The binder covers a mostly helical surface of a bacterial HTH cro/C1-type domain-containing protein, where hydrophobic side chains and exposed backbone lie among charged residues. It is a 94-residue minibinder with three helices. All structures and effects described here are computed predictions that have not been verified by experiment.

Target sequence: MARKKKIDKEMGFRLKKARTDQKLTYEELAEKSGVSSRYIKEIENHGNVPSIEKLGQLIRALHISADPFFYPVAPADNLDYKRLLVYLSQCTEEQITTILAIVEAYLRTYKHPKE

Starting binder sequence: SDADRAALREFYRQQPRIDRIARRATRQAIREGLVSPARRPRARRIIRLRAARFFYYYYRYYYRYGGGQPYQPDGNDAPLVKLFQDQTIAAINA

A model of the two together, with the target as the first chain:
Amino acid sequence: MARKKKIDKEMGFRLKKARTDQKLTYEELAEKSGVSSRYIKEIENHGNVPSIEKLGQLIRALHISADPFFYPVAPADNLDYKRLLVYLSQCTEEQITTILAIVEAYLRTYKHPKE
Amino acid sequence: SDADRAALREFYRQQPRIDRIARRATRQAIREGLVSPARRPRARRIIRLRAARFFYYYYRYYYRYGGGQPYQPDGNDAPLVKLFQDQTIAAINA
Repeated sequence: MARKKKIDKEMGFRLKKARTDQKLTYEELAEKSGVSSRYIKEIENHGNVPSIEKLGQLIRALHISADPFFYPVAPADNLDYKRLLVYLSQCTEEQITTILAIVEAYLRTYKHPKE
Repeated sequence: SDADRAALREFYRQQPRIDRIARRATRQAIREGLVSPARRPRARRIIRLRAARFFYYYYRYYYRYGGGQPYQPDGNDAPLVKLFQDQTIAAINA
């Protein structure tokens, strides 16, 4: 209920924050990204979900990490997430390949707990 | 949930595209001198993981909050190729 509303707004909010922190107008971000200012306004102000391609263009133009757009809580504050990143940075290529296979298999069959 | 199942279904359908993007980003990073050719297998794996992650979480967001419409790509992979190249170079060369 209340948490769903927060989650629903996070992508538009994060884009707006990144843009305003850099003091860019909609028109300036449109020029940098190749995404129209109208489209950017729809994402930020009306909750429209951009195409993955347009999202990629915006993320690149804003020079921000792609990761924060998809977590309902900031990933930097999740200790297990931080530990996982450290473990992955220490892995050999062979270990990464195996971990990827495990993660993909898990996600294919995982059912999220009810919220 | 139904949204989570739809997201997983779309993620599986998009695996060939994700793989093509990873191949293109790897090739481009090597061509630009950002990654040595000797590191091609490492680059491919790291880029593939980052791309898969981005696509998976995007579809979870899309099907939860996108108004119920089927996902329709706009067909231009170039921004995604550049994105994943840009965001992986440090990890590839670490």

Initially, F54, F55, Y57 and Y58 of binder helix 2 sit against target I52 and F70. The binder's loop residue D74 meets target S51, E53 and K54, and helix 3 runs past target Q57 and R60. All mutations are in the binder, and each mutant is compared with the baseline, the best design up to that point.

P79A with D86E is predicted to strengthen binding. In helix 3, A79 retains proline's contact with target Q57, and E86 retains the salt bridge to target R60. Binder R50 also gains a salt bridge to target D67. Alanine may suit the helix better, although its contribution is not isolated. Both mutations enter the baseline.

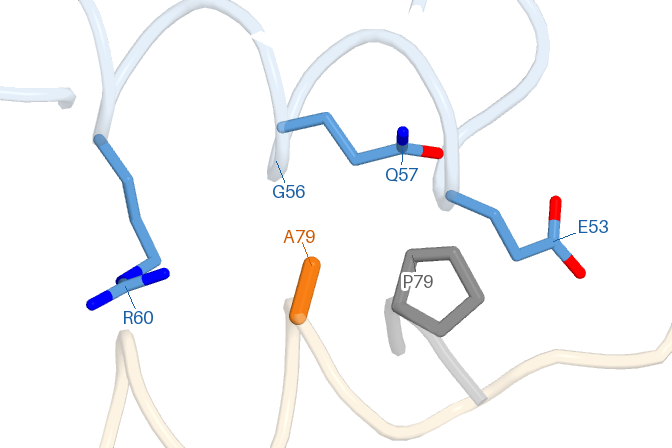
P79A beside target E53, G56, Q57 and R60, with the old side chain gray, the new one orange and target residues blue. Throughout, dashed lines are the polar contacts of just the one model drawn; the discussion ignores those that don't recur across predictions.

The Y58F/Q85R mutant is expected to reduce affinity greatly. In helix 2, F58 still lies against target I52 and F70 but lacks the hydroxyl that hydrogen-bonds to the backbone of target P50 and I52, and the binder shifts. Position 85 in helix 3 makes no lasting contact either way, so the missing hydroxyl is the likelier cause.

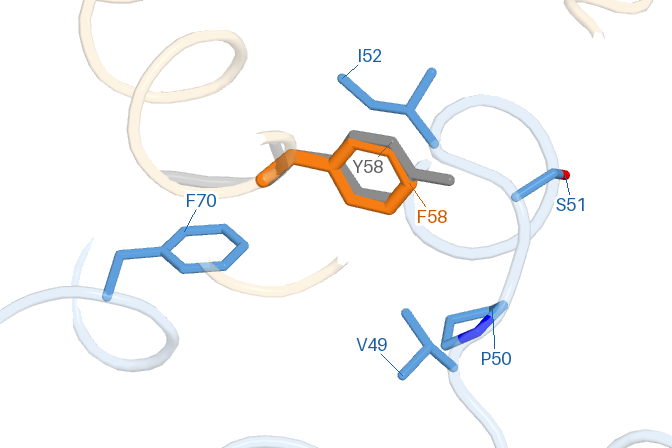
Y58F near target V49, P50, S51, I52 and F70, with the old binder overlaid on the new pose.

With Y58F and G66A, predicted binding deteriorates sharply versus the baseline. Loop residue G66 originally grazes target V49, but the mutant cannot be placed reliably, so its contacts are unknown. A repeated loss with a different partner mutation again suggests that the hydroxyl matters.

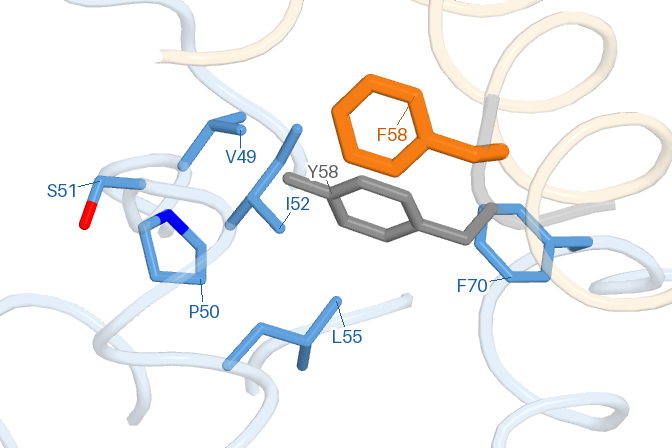
Y58F with target V49, P50, S51, I52, L55 and F70.

Y59F with P70A strengthens modelled binding. Neither position, in helix 2 and the following loop respectively, steadily touches the target before or after, so the contacts do not explain the gain. Both mutations are carried forward.

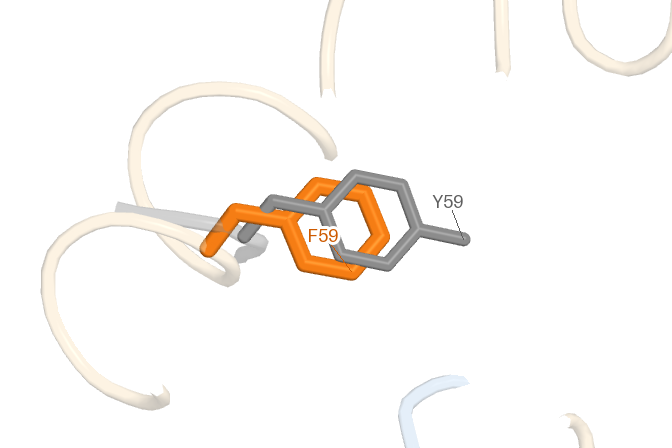
Y59F, with no target residue near enough to draw.

R50Y with G66D is a strongly affinity-reducing change in the computed complex. Position 50 in helix 2 loses its salt bridge to target D67, while D66 only brushes target K6. The binder moves, and its F54 and Y58 lose contact with target L55 and P50, respectively. Either mutation could be responsible.

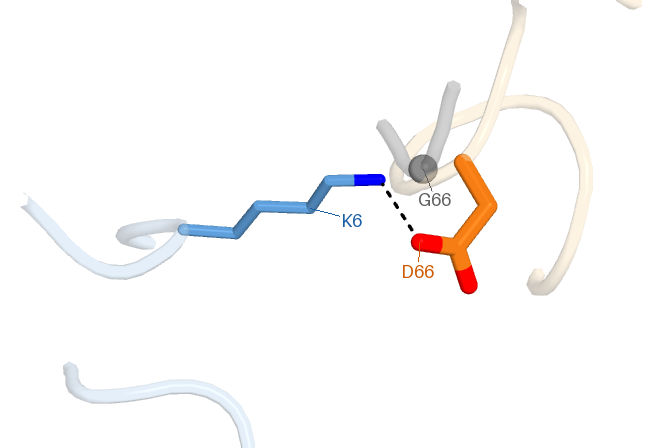
G66D near target K6, with the old binder overlaid on the new pose.

With R64F and E86Q, predicted binding falls far below the baseline. Position 64 in helix 2 has no stable contact in either form. Neutral Q86 gives up the salt bridge to target R60 and the pose changes, suggesting that a negative charge helps anchor helix 3.

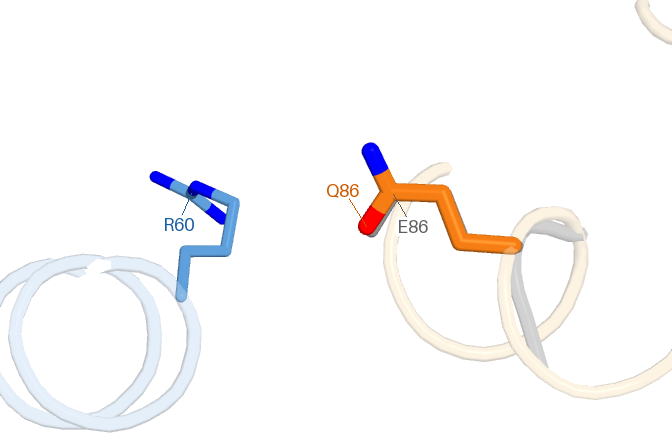
E86Q and target R60, with the two binders overlaid.

Y58W with E86D is predicted to weaken binding greatly. W58 hydrogen-bonds to the backbone of target P50 but no longer to that of I52, and the binder is displaced. D86 still pairs with target R60, which points to the bulkier indole as the poor fit.

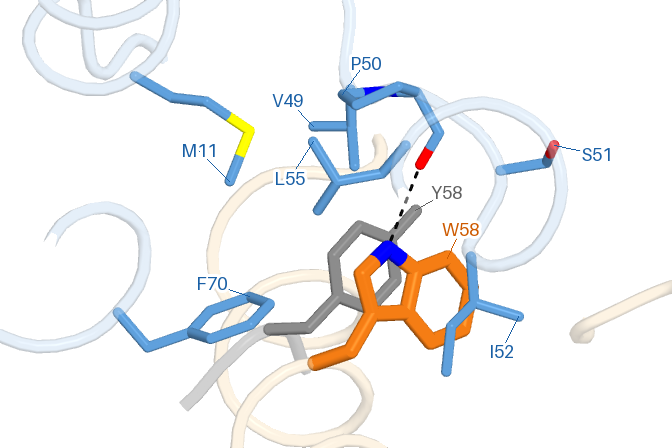
Y58W among target M11, V49, P50, S51, I52, L55 and F70.

The R50F/G66M mutant reduces computed affinity. F50 trades the salt bridge to target D67 for contact with target A66, and M66 rests on target V49. The added hydrophobic contact apparently fails to offset the loss of the charge pair or of glycine's flexibility.

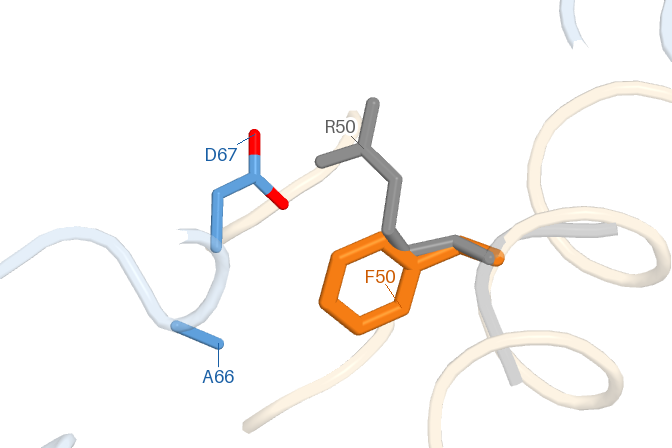
R50F beside target A66 and D67, with the binders overlaid.

With R50S and R64Q, predicted binding holds about steady, and the baseline is retained. S50 loses the salt bridge to target D67, and Q64 skims target K6. The binder shifts, bringing R5 of helix 1 against target L100 and E104. The D67 bridge therefore seems dispensable, or replaceable by contacts elsewhere.

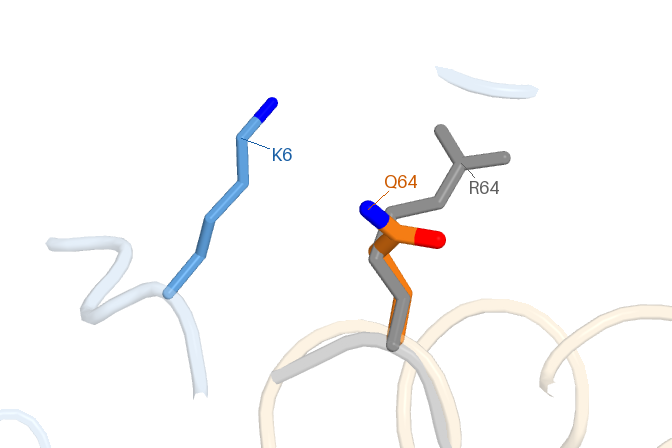
R64Q near target K6, with the binders overlaid.

F54I with T88S is expected to strengthen binding. In helix 2, F54 touches target I52, L55, I59, A66 and F70, whereas I54 reaches only F70. Position 88 in helix 3 stays off the interface. Binder Y61 and Y65 gain contact with target P50 and I7, respectively, so a smaller side chain may let helix 2 settle differently, though neither mutation is isolated. Both join the baseline.

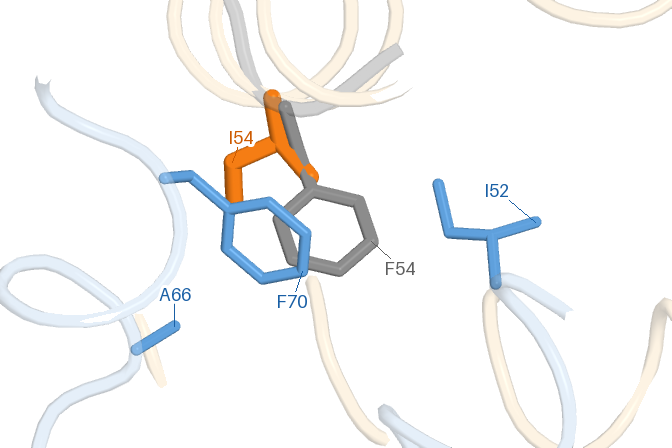
F54I with target I52, A66 and F70, with the binders overlaid.

I54F with K82D is an affinity-reducing change in the modelled complex. F54 recovers its broad hydrophobic contacts, and D82 in helix 3 turns a repulsion with target R60 into a salt bridge. However, binder D74 loses its hydrogen bond to target S51, and binder Y61 leaves target P50. Local gains may thus carry costs elsewhere.

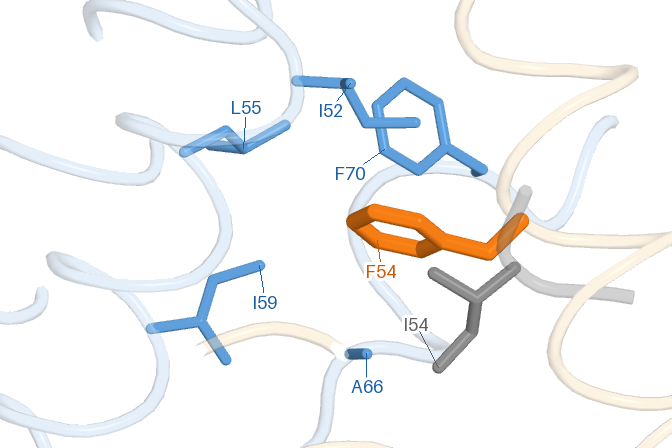
I54F among target I52, L55, I59, A66 and F70.

With R5L and Y71L, computed binding deteriorates versus the baseline. L5 gains a contact with target L107, but the binder's loop position 71 loses its light touch on target I52 and E53. Binder D74 also fits less closely against target S51, so the tyrosine may support this loop.

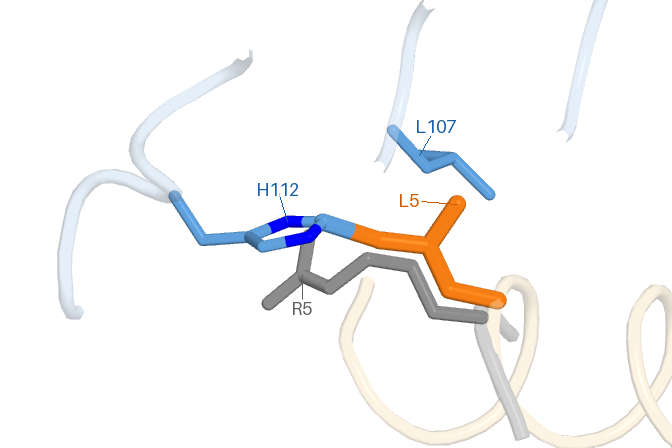
R5L near target L107 and H112, with the binders overlaid.

Y71A with K82R weakens predicted binding. R82, like lysine, holds a positive charge against target R60, while A71 makes no lasting contact. Binder D74 again loses its packing against target S51, consistent with a supporting role for binder Y71.

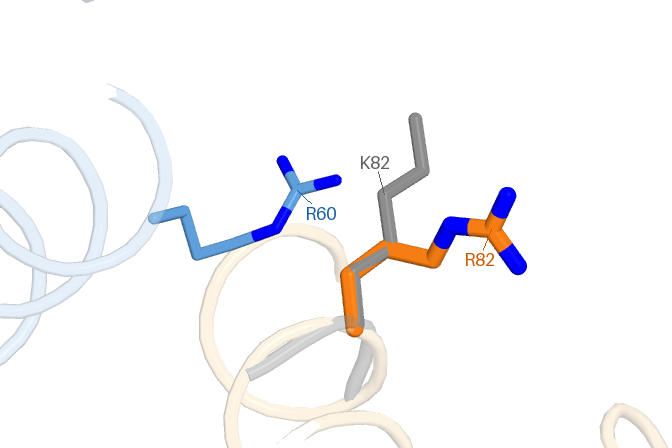
K82R beside target R60, with the binders overlaid.

The D77N/A79Y mutant is expected to reduce affinity greatly. In helix 3, N77 removes a negative charge near target E53, and Y79 keeps alanine's contact with target Q57. Binder D74 no longer rests against target E53. Tyrosine may be too large for a site that accepts proline and alanine, although N77 may contribute.

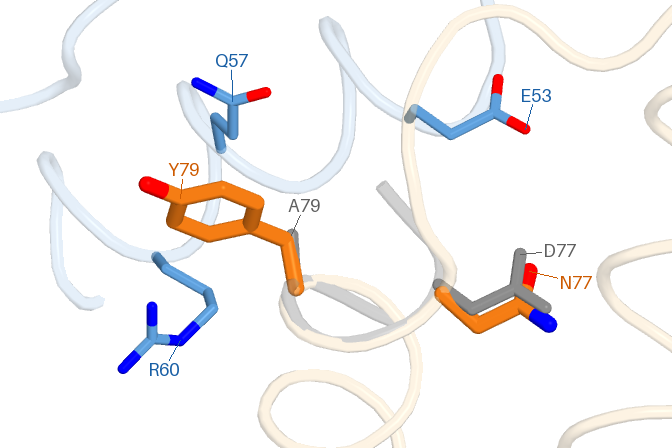
A79Y and D77N with target E53, Q57 and R60.

With L8V and Y57L, modelled binding declines from the baseline. V8 in helix 1 gains contact with target L107. In helix 2, L57 retains target F70 but loses target P72, suggesting that the aromatic ring covers this patch better.

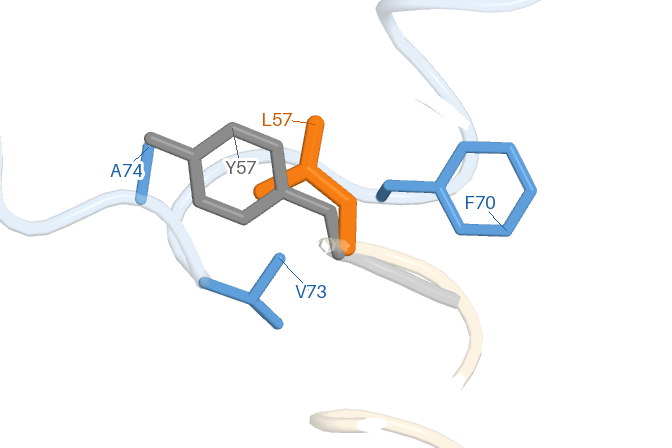
Y57L near target F70, V73 and A74, with the binders overlaid.

R5E with E86D leaves predicted binding essentially unchanged and is not carried forward. E5 picks up a contact with target H112, and D86 preserves the salt bridge to target R60. Either acidic side chain appears adequate at position 86.

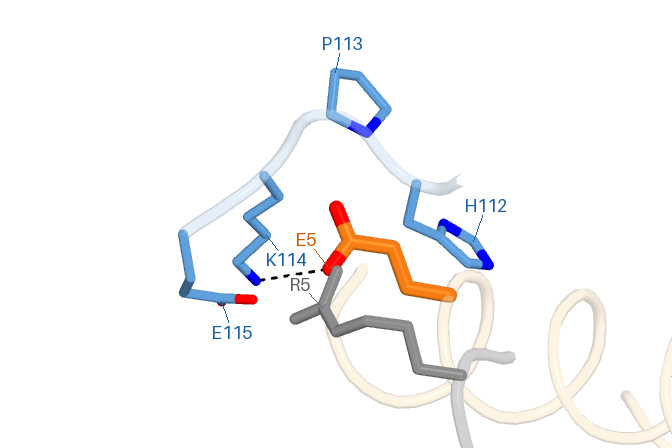
R5E with target H112, P113, K114 and E115.

R53M with D74W is a strongly affinity-reducing change in the computed complex. M53 in helix 2 lies against target Y71, which arginine only grazes. W74 loses aspartate's hydrogen bonds to target S51 and E53 and its salt bridge to target K54, and the binder shifts. Removal of this polar anchor is the probable cause.

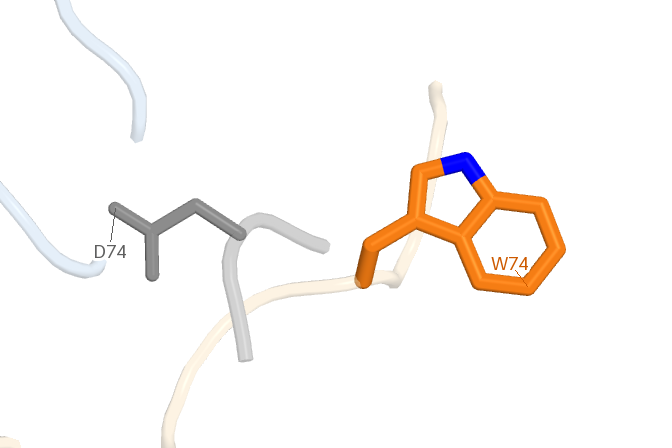
D74W, with the binders overlaid and no target residue near enough to draw.

With D74M and D77N, predicted binding deteriorates versus the baseline. M74 still touches target S51 and keeps its backbone hydrogen bond to target E53, but it cannot form aspartate's side-chain bonds to target S51 and K54. Any relief of repulsion between position 77 and target E53 seems insufficient to compensate.

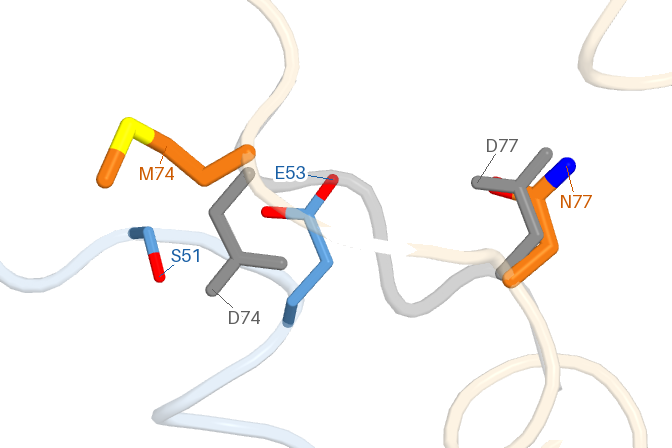
D74M and D77N near target S51 and E53, with the binders overlaid.

The best design overall is the baseline established by F54I/T88S, which also carries Y59F, P70A, P79A and D86E. It is predicted to bind far better than the starting design, and its interface is modelled with confidence.

Final binder sequence: SDADRAALREFYRQQPRIDRIARRATRQAIREGLVSPARRPRARRIIRLRAARIFYYYFRYYYRYGGGQAYQPDGNDAALVKLFQEQSIAAINA

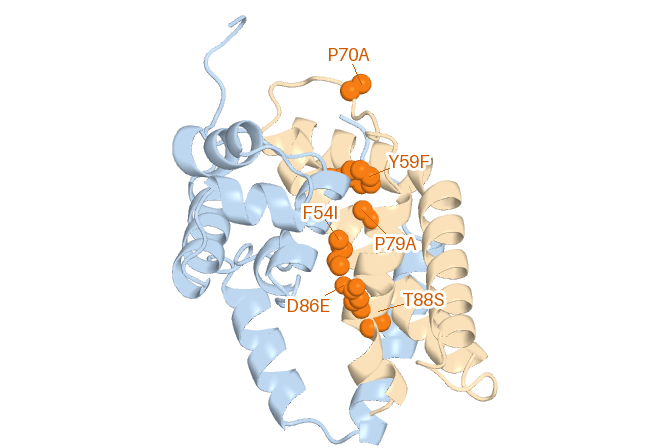
The final complex, with the target pale blue, the binder pale orange and side chains that differ from the start as orange spheres.

The predictions favor a binder that combines hydrophobic coverage with precise polar anchors. Tyrosine at position 58 bonds to the backbone of target P50 and I52, aspartate at 74 engages target S51 and K54, and either acid at 86 pairs with target R60. Around them, binder I54, F55, Y57, L80 and L83 cover target I52, I59 and F70, binder Y61 and Y65 extend toward the target's N-terminus, and binder Q87 bonds to the backbone of target I64 and A66.

Because the mutations come in pairs, individual preferences remain inferences. The predictions lean toward isoleucine over phenylalanine at binder position 54, a small residue at 79, glycine at 66 and tyrosine at 57 and 71. They disfavor phenylalanine or tryptophan at 58, hydrophobic residues at 74 and loss of the charge at 86, and they give no support for trading these features for extra hydrophobic contacts at the periphery.